Changing a minibinder against a Vibrio hydrogenase maturation protease

The target is a hydrogenase maturation protease from Vibrio, or possibly one domain of it: MRGNMLHVLCFGNRLHGDDGVGPMVASHLLDENLPTQMKVFDCGVAGLNALPFFSGCSYVLMIDAYDLGEAAGSWRYLDVDEVINLDNQVEDHNGGLSYLLNAVKALVEPCPELALIGVQIESVRSFHPELSSPVENAIDTVKKEVLRVVQCRSHAVSAHE

The starting design is a minibinder of 63 residues: MEVKVKQNEFDPKYFTIEIDDQTSIVVQTDDKEDIQEVFAELLEHAKTPGELHLKYYEKLRKQ

Backbone model:
């Protein structure tokens, strides 16, 4: 049963514009009735300190902000192996996901399946906690995709209140 | 609502706040205050995990 646990890790700086999209997705998930096999972690800007959350689960779904050169508020799955080699992180992350994912691959045994949703930013601004409108409008669809993945990867339906 | 606070074993400035068995927040503090006391105060005014999450970030903004 523990091999069916899914962890959702949300990264970003809630105080810096669109870099806060990960934590904002976590906020919206925290008041949902989560399926029993799901755990949600607002990792903020923890960087390598998020390493413990890759244990005790078979699947990790990560959410973070990126500048992909696409329409603001669009989002897609990113290739984790390509991200490991990228140096294109939104500011205020401690070393970005590349350092964390290298550590996960080296240290977590057994290594869970890894997936990453990147949300296209419009802007980041220091000490501005508001998301841009396009990014804010993306939250609901990202949340729905997270919940869809959990349902698809488990036998259980969403947990009751 | 009752939270558990765990210090990160790699960096003593980071703590995991386990809100319930399914949700956690990672927090950083440089002032070395007892983070349990910080969250005990926030819990007096938060009724849901989402509200606790919001109040924590409002506290950070004011610092």
């Amino acid at each position: 049963m523990r091999g069916n646990m899914l962890h959702v890790l949300c990264f970003g700086n809630r105080l810096h514009g669109d870099d806060g999209v990960g934590p904002m997705v976590a906020s919206h998930l925290l008041d949902e009735n989560l399926p029993t096999q799901m755990k949600v972690f607002d990792c903020g800007v923890a960087g390598l300190n998020a390493l413990p959350f890759f244990s005790g689960c078979s699947y990790v779904l990560m959410i973070d902000a990126y500048d992909l050169g696409e329409a603001a508020g669009s989002w897609r799955y990113l290739d984790v192996d390509e991200v490991i080699n990228l140096d294109n992180q939104v500011e205020d992350h401690n070393g970005g996901l590349s350092y964390l994912l290298n550590a996960v691959k080296a240290l977590v045994e057994p290594c869970p399946e890894l997936a990453l949703i990147g949300v296209q930013i419009e802007s980041v601004r220091s000490f501005h906690p508001e998301l841009s409108s396009p990014v804010e409008n993306a939250i609901d669809t990202v949340k729905k995709e997270v919940l869809r993945v959990v349902q698809c990867r488990s036998h259980a339906v969403s947990a009751h209140e | 609502m009752e939270v558990k606070v765990k210090q990160n074993e790699f960096d003593p400035k980071y703590f995991t706040i386990e809100i319930d068995d399914q949700t956690s927040i990672v927090v950083q503090t440089d002032d070395k205050e007892d983070i349990q006391e910080v969250f005990a105060e926030l819990l007096e005014h938060a009724k849901t995990p989402g509200e606790l999450h919001l109040k924590y970030y409002e506290k950070l903004r004011k610092q």

At the site, the binder's third strand pairs with a target strand, with binder Gln22, Ser24 and Val26 making backbone hydrogen bonds to target Val40 and Asp42. On one side, binder Asn8, Tyr14 and Thr16 meet a helical patch formed by target Ala46, Asn49 and Phe53. On the other, the binder's second helix brings Gly50, His53 and Tyr57 against target Arg14, Ser27, Leu30, Asp31 and Asp42. All structures and changes in binding described here are computational predictions, not observations.

The first mutant changes binder Phe10 to Tyr and Leu54 to Arg, and it ranks better than the start. Leu54, on the second helix, has no lasting partner, whereas the positively charged Arg forms a salt bridge with target Asp31. In a loop, Phe10 grazes target Asn49 and Pro52, and Tyr holds no steady contact. The salt bridge is the likelier source of the gain, though the changes come together, and binder His53 loses a hydrogen bond to target Ser27. This mutant becomes the running best.

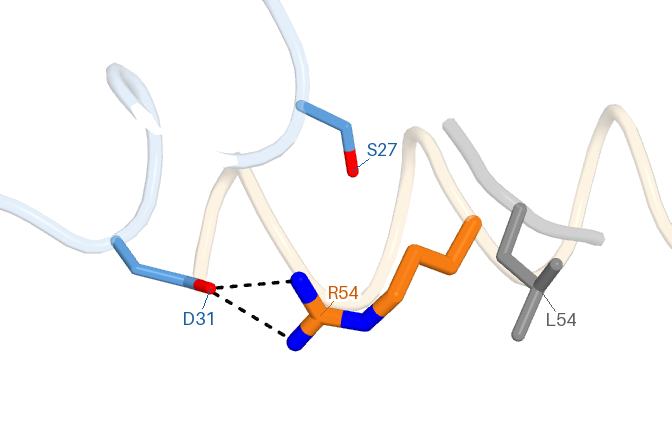
Leu54 to Arg beside target Ser27 and Asp31, with the old side chain gray, the new one orange and target residues blue. The close-ups each come from a single predicted structure, whose polar contacts are dashed; the description keeps to bonds found in a majority of the models.

With Thr23 to Gly, in the third strand, the modelled interface improves, and the change is kept. Thr rests against target Leu30, while Gly only brushes Leu30 and Val40. Binder Pro49 now packs against target Leu30, and binder Tyr57 against target Asp42, so removing the side chain may let the helix settle closer.

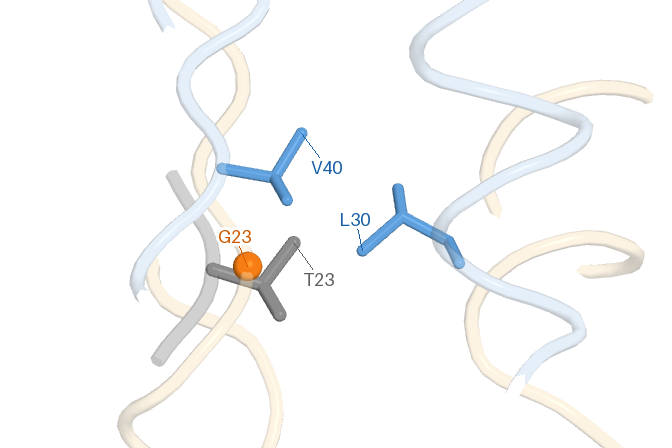
Thr23 to Gly, with target Leu30 and Val40.

Gln22 to Ile with Arg61 to Lys ranks far worse. Ile keeps the backbone pairing with target Val40 but loses Gln's contact with target Leu34 and its hydrogen bonds to the Pro35 and Met38 backbone. Near the binder's end, Lys61 leans on target Pro129, where Arg only skims Leu15, Pro129 and Glu130, and binder Ile25 gains contact with target Asp42. These contacts do not settle which change is responsible.

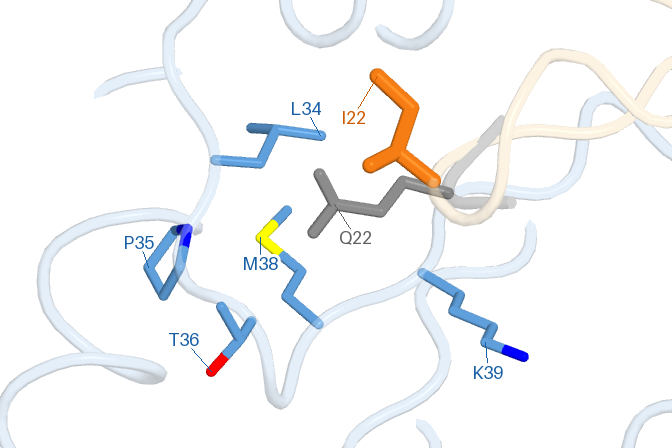
Gln22 to Ile, with target Leu34, Pro35, Thr36, Met38 and Lys39.

Changing Val26 to Leu and Pro49 to Lys is predicted to destabilize the complex greatly. In the running best, Val26 sits against target Cys43 and Phe53, and Pro49 against target Leu30. The mutant cannot be placed reliably on the target, so there are no new contacts to interpret.

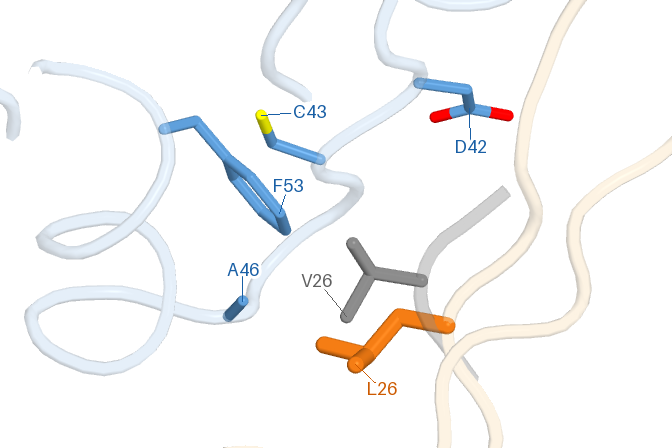
Val26 to Leu, overlaid on the earlier pose, with target Asp42, Cys43, Ala46 and Phe53.

Pro49 to Lys alone also ranks far worse, again without a dependable binding position. This change is therefore enough to account for the previous result. Proline suits the start of a helix and offers target Leu30 a compact nonpolar ring, which a flexible, charged Lys probably cannot replace.

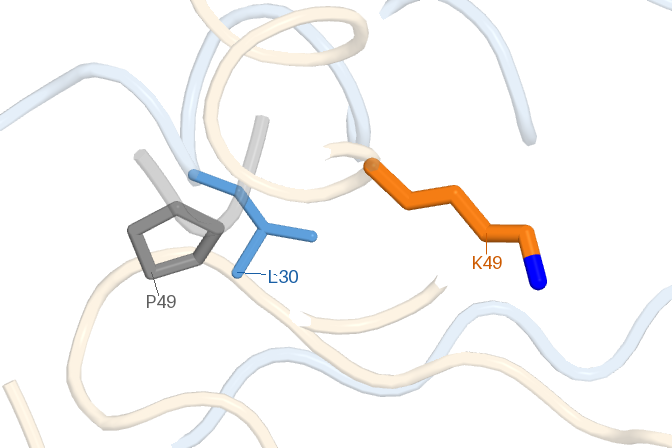
Pro49 to Lys, overlaid on the earlier pose, with target Leu30.

After Asp11 to Ala, the modelled interface deteriorates. Either residue makes only glancing contact with target Asn49, but neighboring binder Tyr10 loses the packing against target Pro52 that it has in the running best. Asp may help by shaping the loop.

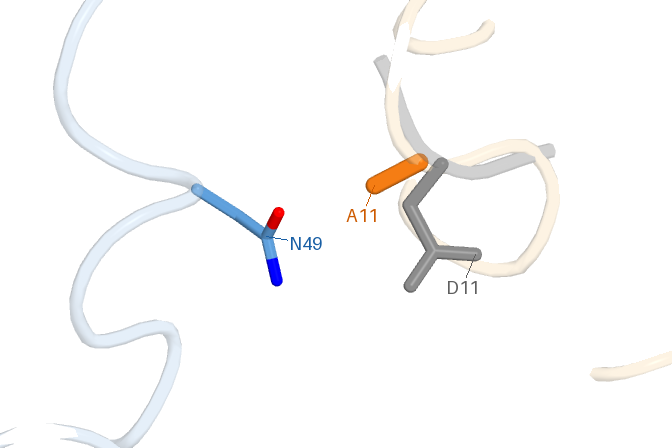
Asp11 to Ala, with target Asn49.

The mutant carrying Arg54 to Lys and Tyr57 to Lys ranks far worse, and its placement is uncertain. In the running best, Arg54 bonds to target Ser27 and Asp31, while Tyr57 lies against target Arg14 and Asp42 and hydrogen bonds to the latter. Disturbing both could loosen the helix's hold.

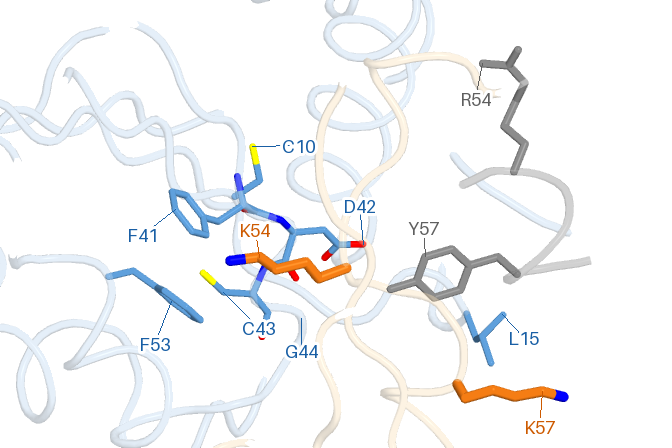
Tyr57 to Lys and Arg54 to Lys, overlaid on the earlier pose, with target Cys10, Leu15, Phe41, Asp42, Cys43, Gly44 and Phe53.

By itself, Arg54 to Lys ranks worse. Lys preserves the salt bridge with target Asp31 and still touches target Ser27, but no longer hydrogen bonds to it. Charge seems to be only part of the story, since the broad guanidinium group of Arg can engage both partners more readily than a single amine.

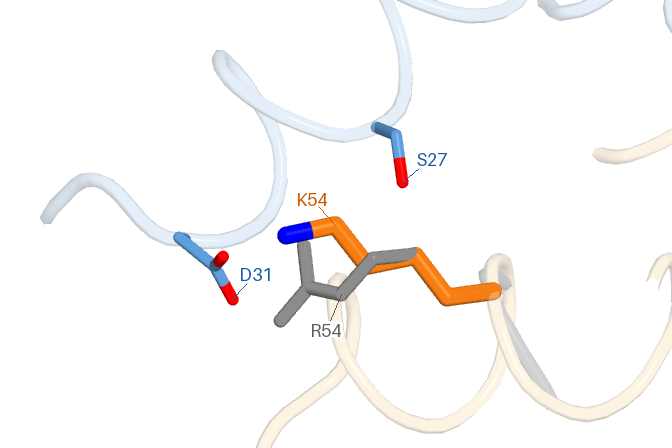
Arg54 to Lys, with target Ser27 and Asp31.

Ser24 to Val, Pro49 to Lys and Tyr57 to Ile together are predicted to destabilize the complex severely. The original residues contact target Phe41, Leu30 and Arg14 respectively, among others, and no trustworthy arrangement emerges for the mutant. Because Lys49 does this unaided, the result says little about the other two changes.

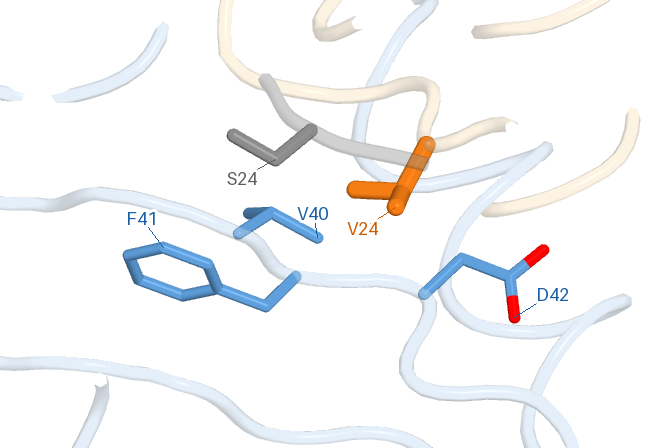
Ser24 to Val, overlaid on the earlier pose, with target Val40, Phe41 and Asp42.

With Asn8 to Asp, Asp21 to Glu and Glu51 to Leu, the modelled interface deteriorates sharply, leaving no well-defined complex. Asp21 and Glu51 only skirt target Lys39 and Asp31 respectively, but Asn8 hydrogen bonds to the backbone of target Asn49. Asp lacks the amide donor of Asn, a possible cause that this mutant does not isolate.

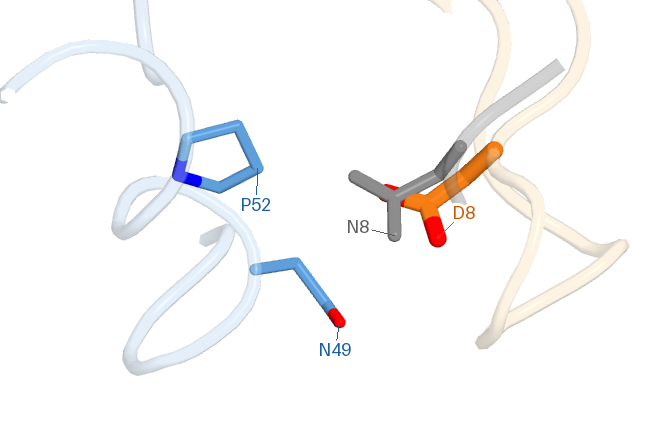
Asn8 to Asp, overlaid on the earlier pose, with target Asn49 and Pro52.

Combining Gln22 to Glu, Ile25 to Tyr and Arg54 to Leu ranks far worse and gives no reliable placement. Leu cannot reproduce Arg's bonds to target Ser27 and Asp31, Glu cannot donate hydrogen bonds to the target backbone as Gln can, and Tyr adds bulk where Ile just reaches target Asp42. Any of these could contribute.

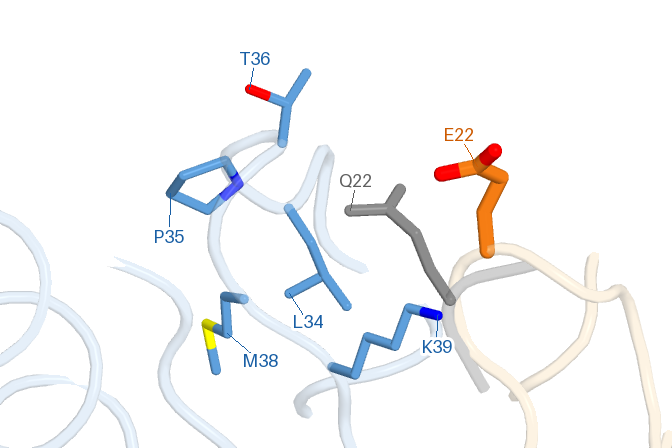
Gln22 to Glu, with target Leu34, Pro35, Thr36, Met38 and Lys39.

Val26 to Ile with Arg54 to Glu is predicted to destabilize the complex. Ile retains Val's contacts with target Asp42, Cys43 and Phe53. Glu54 still bonds to target Ser27, touches target Met24, and forms its salt bridge with target Arg14 instead of Asp31. Binder Gly50 also trades a backbone bond with target Leu30 for one to Asp31, which suggests that the cost lies in how the helix sits.

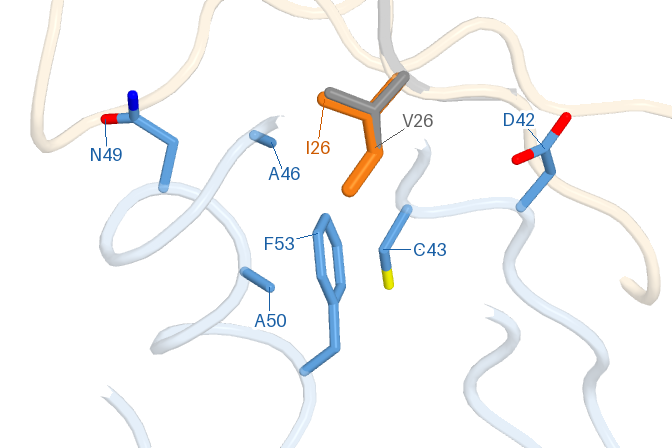
Val26 to Ile, with target Asp42, Cys43, Ala46, Asn49, Ala50 and Phe53.

A mutant with Asp21 to Gly, Leu60 to Glu and Arg61 to Lys ranks far worse and cannot be positioned with confidence. The old contacts are faint: Asp21 with target Lys39, Leu60 with target Leu15, and Arg61 with target Leu15, Pro129 and Glu130. They do not explain so large a loss.

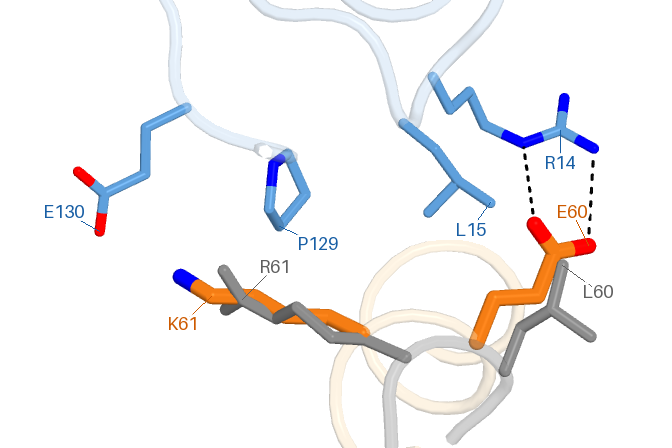
Arg61 to Lys and Leu60 to Glu, with target Arg14, Leu15, Pro129 and Glu130.

When Ser24 to Gln, His53 to Arg and Arg54 to Ala are combined, the modelled interface deteriorates greatly, with no clear bound arrangement. His53 normally nestles among target Ser27, Leu30 and Asp42, hydrogen bonding to the last. The longer Arg may not fit there, Gln may crowd target Phe41, and Ala cannot form the salt bridge with target Asp31.

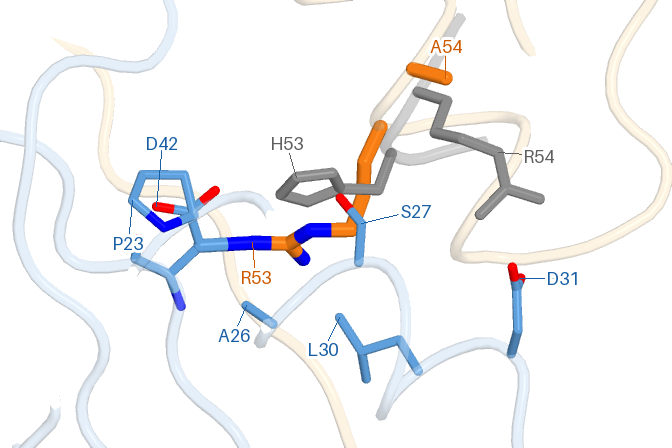
His53 to Arg and Arg54 to Ala, with target Pro23, Ala26, Ser27, Leu30, Asp31 and Asp42.

Arg54 to Phe with Leu60 to Met ranks far worse. Phe gives up the bonds to target Ser27 and Asp31 for a light touch on target Arg14, and Met loses Leu's faint contact with target Leu15. The backbone bond between binder Gly50 and target Leu30 also disappears. A nonpolar ring is probably a poor match for the polar partners of position 54.

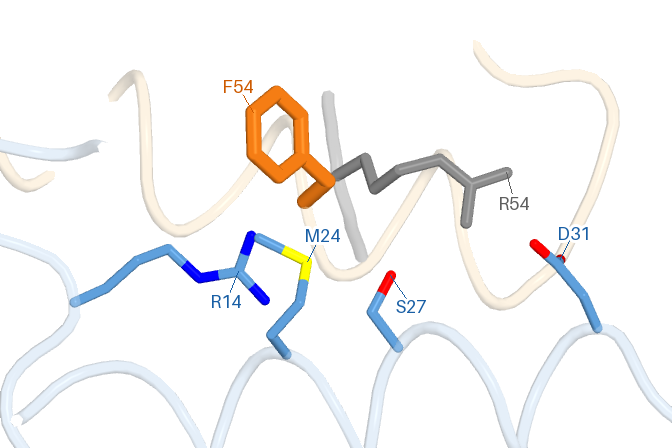
Arg54 to Phe, with target Arg14, Met24, Ser27 and Asp31.

Thr16 to Glu, Gln22 to Ile and Ser24 to Val are together predicted to stabilize the complex, and all three enter the running best. Ile22 exchanges Gln's contacts with target Leu34, Pro35 and Met38 for nonpolar packing against Leu30. Val24, a good strand former, keeps Ser's backbone pairing and its contact with target Phe41, and Glu16, on the second strand, rests on target Phe53 as Thr does. Binder Glu18 gains a salt bridge with target Lys39, while binder Tyr14 loses touch with target Asn49. No single change can take the credit, but the earlier poor result with Ile22 now looks attributable to Lys61 or to different surroundings.

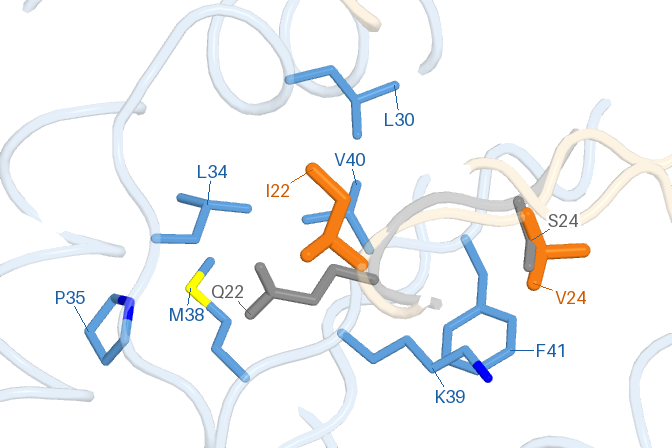
Gln22 to Ile and Ser24 to Val, with target Leu30, Leu34, Pro35, Met38, Lys39, Val40 and Phe41.

With Asn8 to Ser, Pro49 to Met and Leu60 to Glu, the design ranks far worse and has no credible placement. Leu60 has no stable partner at this stage, but Asn8 bonds to the backbone of target Asn49 and Pro49 covers target Leu30. Losing the proline is a plausible cause, given the Lys49 result, although the other changes may matter too.

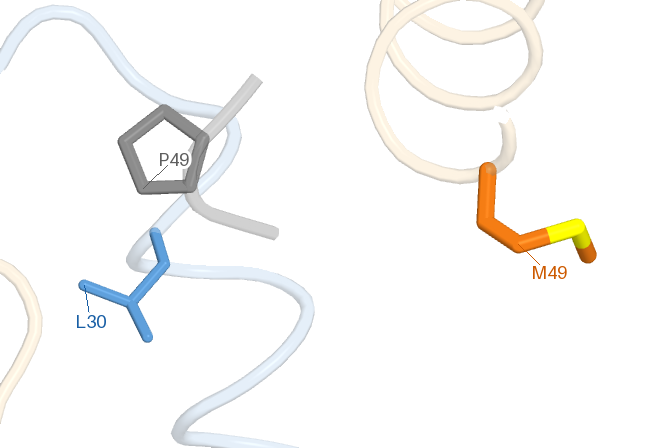
Pro49 to Met, overlaid on the earlier pose, with target Leu30.

Val26 to Leu with Tyr57 to Ile improves the modelled interface, and both changes are carried forward. Leu keeps Val's contacts, reaches target Asn49 and adds a hydrogen bond from its backbone to target Arg14. Ile57 stays against target Arg14 but gives up Tyr's hydrogen bond to Asp42. Binder Val24 now meets target Phe53, binder Tyr14 shifts from target Ala46 to Asn49, and binder His53 leaves target Leu30 and regains its bond to Ser27. The pair may allow a snugger fit along the strand, and Leu26 is evidently acceptable here, without Lys49.

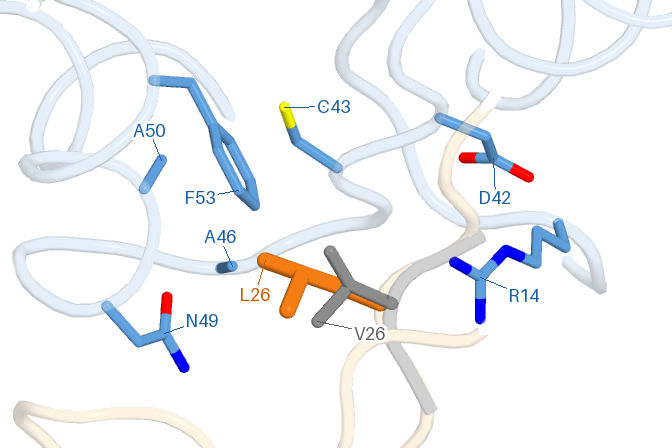
Val26 to Leu, with target Arg14, Asp42, Cys43, Ala46, Asn49, Ala50 and Phe53.

Ile22 to Lys leaves the ranking about the same, so the running best keeps Ile. Lys holds the backbone pairing with target Val40 and replaces the packing against target Leu30 with a hydrogen bond to the backbone of target Leu34. The two interactions appear to be of similar worth.

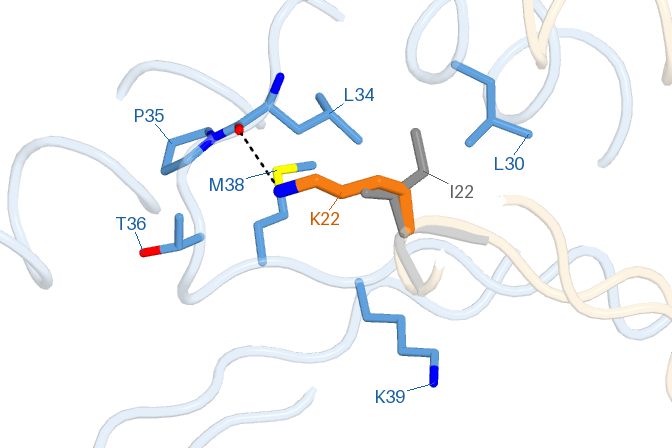
Ile22 to Lys, with target Leu30, Leu34, Pro35, Thr36, Met38 and Lys39.

The best design overall carries Phe10 to Tyr, Thr16 to Glu, Gln22 to Ile, Thr23 to Gly, Ser24 to Val, Val26 to Leu, Leu54 to Arg and Tyr57 to Ile. It ranks far better than the start, and its interface is predicted with confidence.

Its sequence is: MEVKVKQNEYDPKYFEIEIDDIGVILVQTDDKEDIQEVFAELLEHAKTPGELHRKYIEKLRKQ

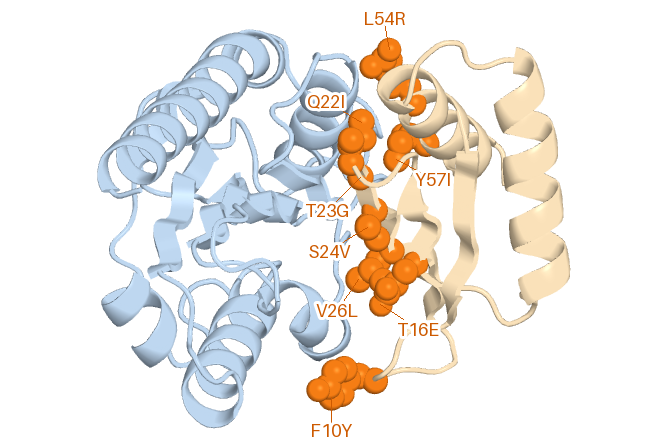
The whole final complex, with the target pale blue, the binder pale orange and side chains that differ from the start as orange spheres.

For this target, the predictions favor a binder strand that pairs with target Val40 and Asp42 through positions 22, 24 and 26. Nonpolar Val24 and Leu26 suit the surface formed by target Phe41, Cys43 and Phe53, although each arrives with other changes. Binder position 23 does better with Gly than Thr, and position 22 accepts Ile or Lys. Alongside, binder Glu18 pairs with target Lys39, binder Asn8 bonds to the backbone of target Asn49, and binder Tyr10 lies on target Leu51 and Pro52.

On the binder's helix, the predictions favor Pro49 against target Leu30, His53 hydrogen bonded to target Ser27 and Asp42, and Arg54 paired with target Asp31. Position 57 can use a nonpolar Ile against target Arg14, at least alongside binder Leu26. The clearest changes to avoid, each tested alone, are Pro49 to Lys above all, then Arg54 to Lys and Asp11 to Ala. Acidic or nonpolar residues at position 54 and replacements of binder Asn8, His53, Leu60 or Arg61 also go with poorer predicted binding, but that evidence comes from combined changes and is less certain.